# A minibinder on the loops of a DELTA-thalatoxin-Avl1a-like protein

A loop proline, its ring available for packing, marked the binding site on the target, a DELTA-thalatoxin-Avl1a-like protein from Polypteridae. Around it lay basic, aromatic and aliphatic side chains, all on loops. Variants of a 91-residue helical minibinder were compared at this site. All structures and binding effects here were computed, not measured, and may be mistaken.

Target sequence: MAEQIFKLTDPSLDLAVENTSKSIDSNRNVTIQLLNCSSTFILRNPKYFCSSGFNITPPPSILPKETAAIMCFTKRKVVPRGCVGVLTYELAKGDEESTVSCLAIMFSNPYDYFLYNIWCAAGIIEPNQACDEVLFRQMYDEKGDNRFSRMKASDNMSIYNAKDVIIKAKISDKRNAVLKVEMLDRNSYS

Starting binder: DEDDNVELSEEGEKIMEQAYKIADTEDYSKENLQRILALMRQALGADRLNRFLAYVKRAGDEGNIDELRRLDQLKPYWPVILIVVKQLAAQ

That proline, target P80, met binder Y20, P76, P79 and V80. The binder's first helix lay against target V78, its fourth against L115 and Y116, and its fifth against Y111 and F114. Each round made one mutation in the template, meaning the best binder so far.

## The basic patch and the edges of the site

In round 1, the model indicated that E26→S likely diminished binding greatly. Binder E26, in the loop after helix 1, had formed salt bridges with target R28 and R175. Serine is short and neutral, and the variant could not be placed reliably on the target, which suggested that those bridges anchored the complex. E26 stayed.

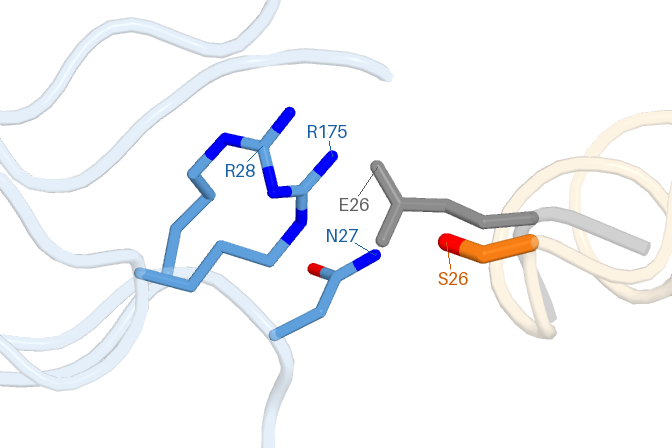
E26→S overlaid on the template's pose near target N27, R28 and R175, with the old side chain gray, the new one orange and target residues blue. These views use one predicted model apiece and draw its polar contacts as dashes; the discussion ignores those that don't recur across predictions.

With D24→Y in place in round 2, the binder was predicted to bind far worse. Binder D24, on helix 1, had made a salt bridge with target K75 and a backbone hydrogen bond to target N27. Tyrosine removed the charge and added bulk, either of which might explain why no dependable binding mode emerged. The mutation was dropped.

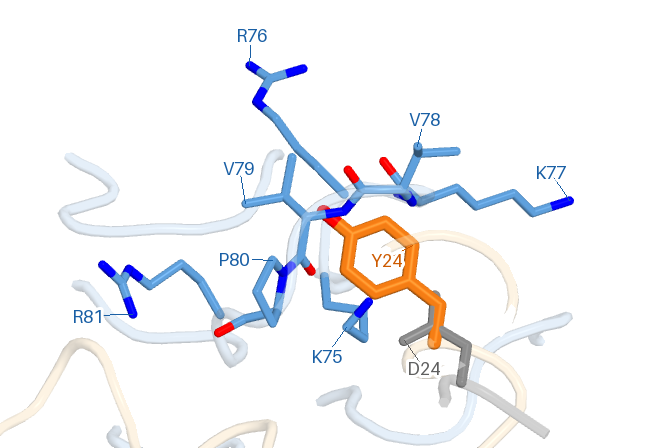
D24→Y overlaid on the template's pose beside target residues K75 through R81.

Following Q73→E in round 3, the binder was expected to hold about as tightly as the template. The helix 4 glutamine had hydrogen-bonded to target Y116, whereas glutamate only grazed target R81, and binder L82 gained contact with target L115. The hydrogen bond seemed dispensable, but the template kept Q73.

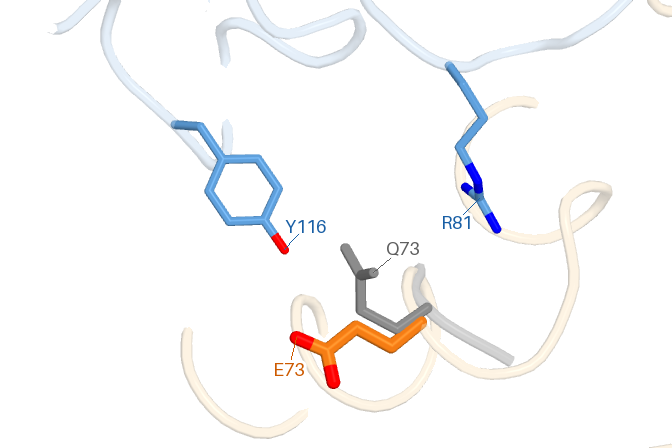
Q73→E with target R81 and Y116.

Under A90→K in round 4, the modelled interface became neither clearly stronger nor weaker. Neither side chain at this helix 5 position made lasting contact with the target, although binder L82 again picked up target L115. The lysine was not retained.

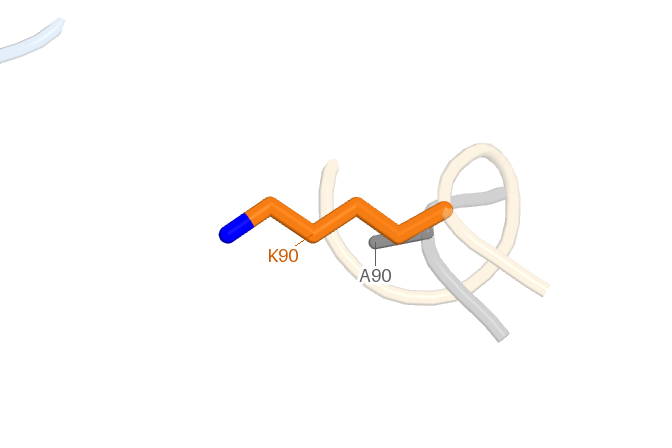
A90→K, with no target residue near enough to be drawn.

Round 5 tried D24→E, which lowered predicted affinity sharply. Glutamate preserved the charge that had paired with target K75, yet the binder's placement became uncertain. One extra methylene was apparently too much, so both substitutions at this position pointed to a need for aspartate's compact shape. D24 remained.

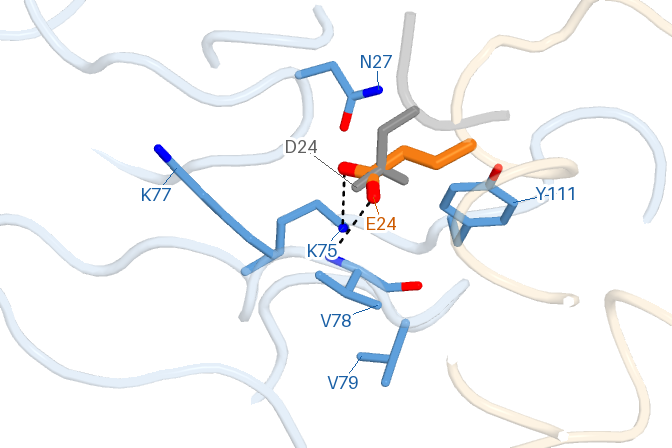
D24→E with target N27, K75, K77, V78, V79 and Y111.

## The proline loop and the neighbouring arginines

By the model's account, Y20→V in round 6 likely weakened binding by a wide margin. The helix 1 tyrosine had rested against target V78 and P80, and valine touched both, as well as V79. Elsewhere, binder D24 and I65 gained contacts with target Y111 and L115 respectively, while binder Q73 lost target Y116 and binder P76 lost target P80. The smaller side chain may have let the binder settle into a poorer fit. The template kept Y20.

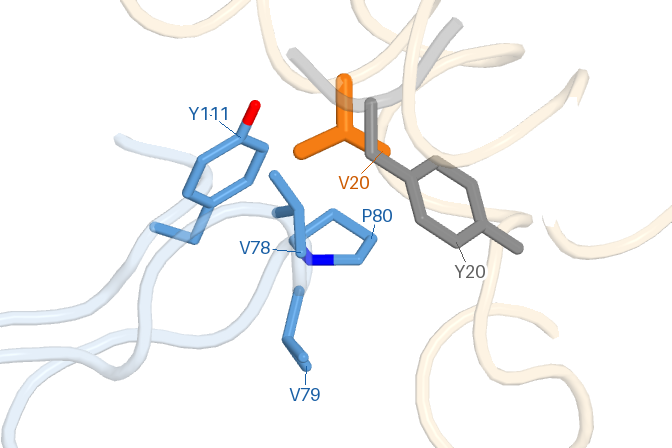
Y20→V with target V78, V79, P80 and Y111.

With E26→W in round 7, the binder was computed to bind much worse. Tryptophan can stack against arginine, but it offered no charge to replace the bridges to target R28 and R175, and no convincing complex formed. It was discarded.

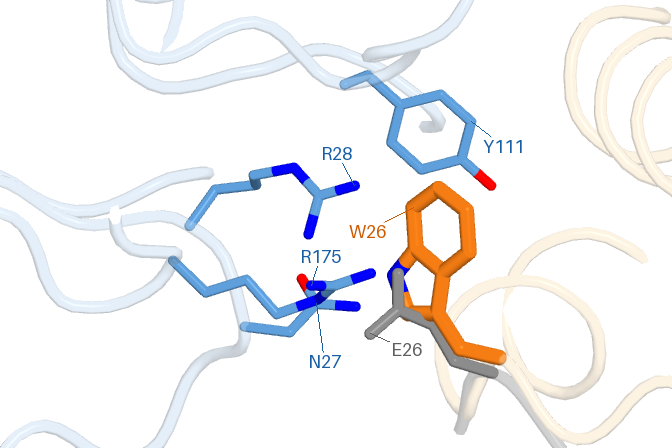
E26→W superimposed on the template's pose near target N27, R28, Y111 and R175.

After E26→Y in round 8, the binder was expected to hold far less tightly. Tyrosine supplied a hydroxyl as well as a ring, but the binder's position again went unresolved. Small and large neutral residues had now fared alike opposite the two target arginines, implicating the missing charge. The template was unchanged.

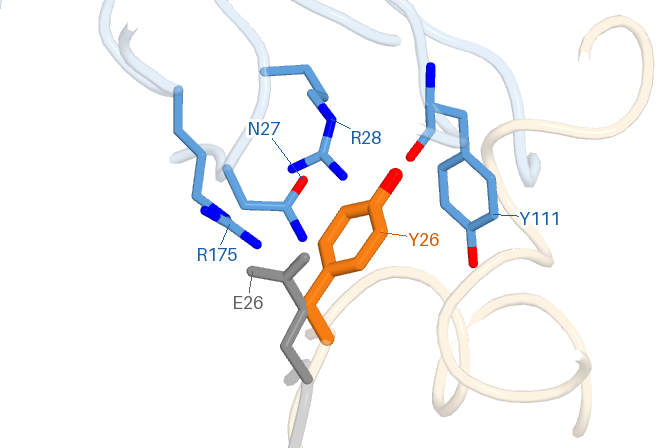
E26→Y superimposed on the template's pose near target N27, R28, Y111 and R175.

Under P76→S in round 9, the predicted interface became stronger. Both residues, in the binder loop between helices 4 and 5, lay against target P80, so the contacts did not explain the gain. Serine frees a backbone that proline constrains, which may have helped the loop settle. This variant became the template.

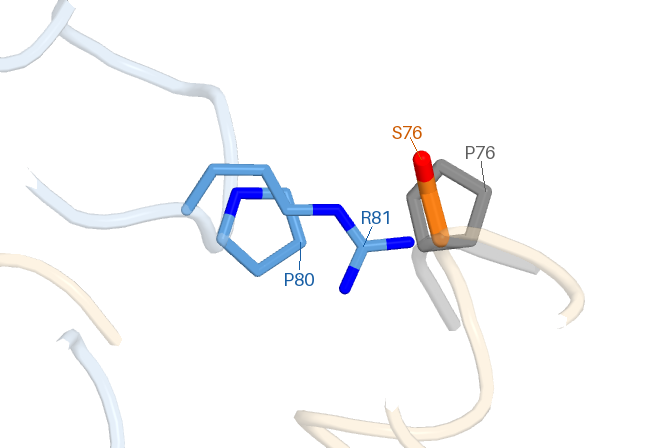
P76→S with target P80 and R81.

Round 10 applied E26→Y to the new template, and computed affinity fell steeply. Here binder E26 had touched and hydrogen-bonded to target N27 besides bridging R28 and R175. With tyrosine, no trustworthy arrangement was found, so S76 evidently could not compensate. E26 was kept.

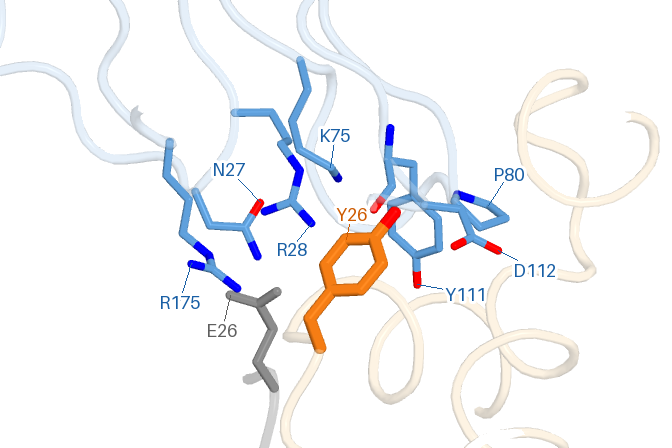
E26→Y overlaid on the template's pose among target residues including N27, R28 and R175.

## The aromatic loop

In round 11, the model suggested that G60→Y likely enhanced binding. The helix 3 glycine had made no persistent contact, whereas tyrosine reached target F114. Binder I65 also met F114, and binder D72 gained a salt bridge to target R81 while losing its close approach to the like-charged target D112. Covering the hydrophobic phenyl ring was a plausible source of the gain. Y60 joined S76 in the template.

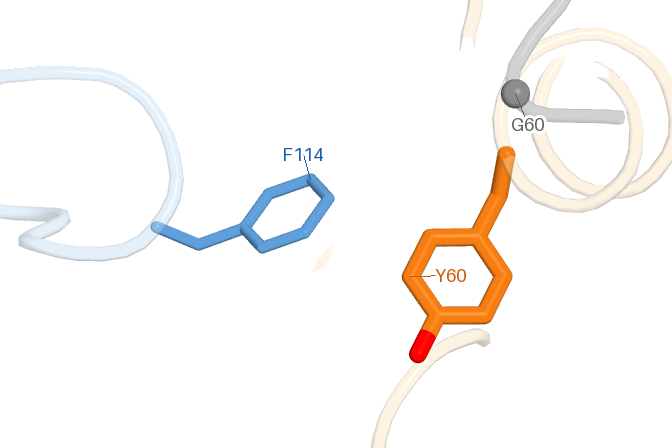
G60→Y with target F114.

With I83→P in place in round 12, the binder was predicted to bind far worse. Isoleucine had packed against target Y111, but proline found no steady partner. Binder D72 lost its backbone hydrogen bond to target R81, binder S76 left target P80, and binder K86 lost a salt bridge to target D112. Proline lacks an amide hydrogen and probably distorted helix 5, spreading the damage. I83 stayed.

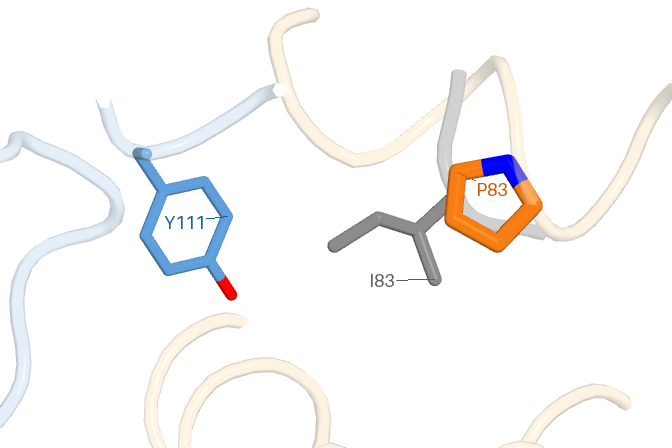
I83→P with target Y111.

Following D72→W in round 13, much looser binding was expected. The helix 4 aspartate had held target R81 through a salt bridge and a backbone hydrogen bond, leaned on L115 and Y116, and hydrogen-bonded to Y116. Tryptophan instead hydrogen-bonded to the backbone of target P80 and touched Y111, D112 and L115, while binder P79 and L82 lost target Y111 and L115 respectively. Its bulk seemed a poor exchange for the polar network, and it was not adopted.

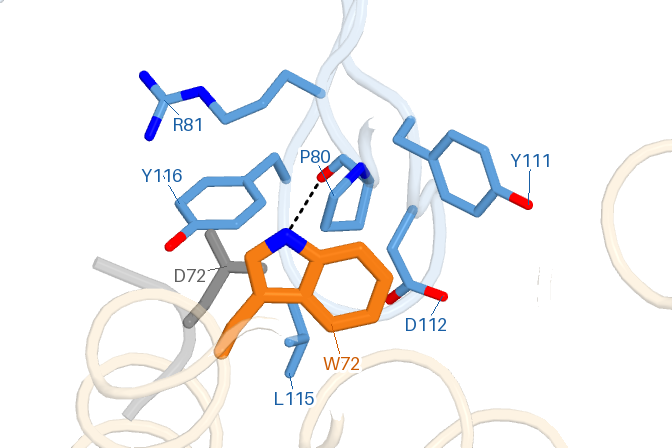
D72→W with target P80, R81, Y111, D112, L115 and Y116.

Under L82→K in round 14, the modelled interface became weaker. Lysine on helix 5 still touched target L115, as leucine had, but binder Y60 and I65 lost target F114, and binder R69 no longer packed against L115. A charge beside this hydrophobic cluster may have unsettled it. The template retained L82.

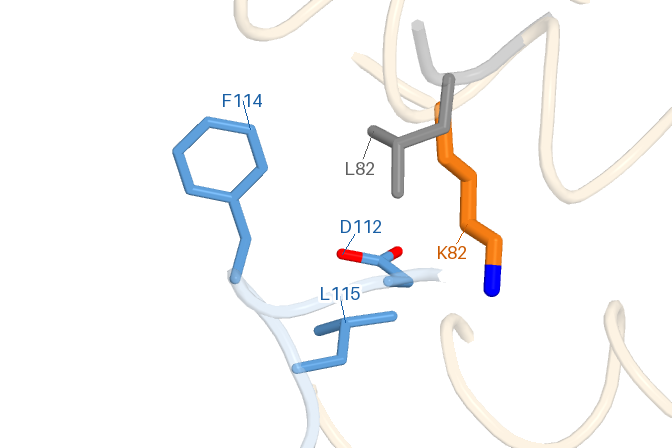
L82→K with target D112, F114 and L115.

Round 15 introduced K86→R, which raised predicted affinity. Like lysine, this helix 5 arginine paired with target D112 and lay against F114. Its flat guanidinium group may have suited both the carboxylate and the ring better. Other changes were mixed: binder L74 gained a backbone hydrogen bond to target R81, binder D72 lost its salt bridge there and again neared target D112, and binder I65 and L82 lost target F114 and L115 respectively. R86 was carried forward.

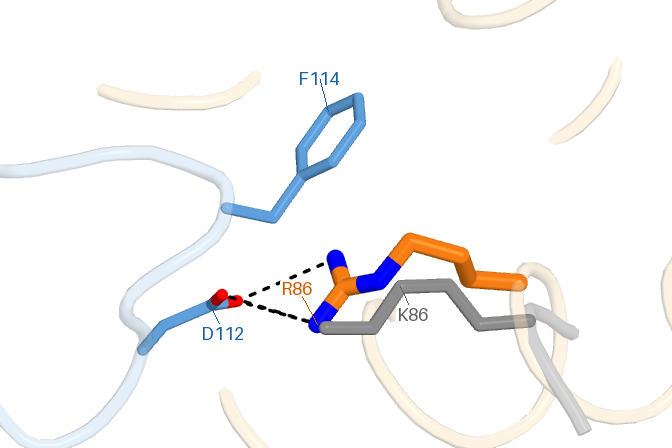
K86→R with target D112 and F114.

## The interface as a whole

The best design carried G60→Y/P76→S/K86→R. Its predicted binding ranked far above that of the starting binder, and its interface was modelled with confidence.

Final binder: DEDDNVELSEEGEKIMEQAYKIADTEDYSKENLQRILALMRQALGADRLNRFLAYVKRAYDEGNIDELRRLDQLKSYWPVILIVVRQLAAQ

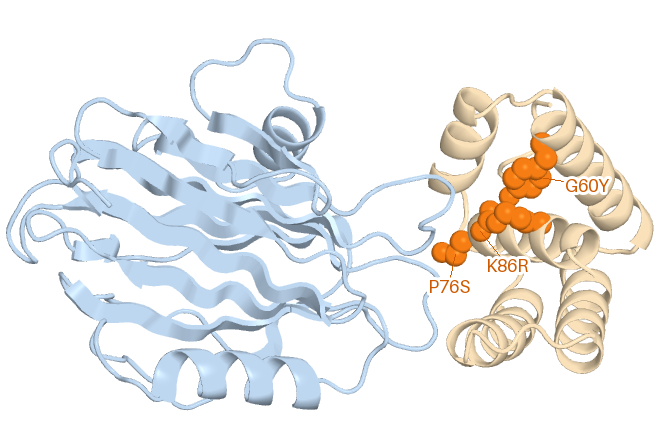
The whole final complex, with the target pale blue, the binder pale orange and the side chains that differ from the start as orange spheres.

The predictions favored two acidic anchors on the binder: aspartate at 24 for target K75, and glutamate at 26 for target R28 and R175. Against target P80, they preferred tyrosine to valine at binder position 20 and serine to proline at 76. Along the aromatic loop, they favored binder Y60 on target F114, binder D72 between target R81 and Y116, binder I83 on target Y111, and binder R86 across target D112 and F114. Binder positions 73 and 90 each tolerated the one substitution tried.

The changes to avoid in the binder, on these predictions, were neutral residues at 26, larger side chains at 24 even when acidic, a bulky aromatic at 72, lysine at 82 and proline at 83. The modelled site favored well-fitted acids opposite its basic residues, with broad, flat or hydrophobic side chains against its rings.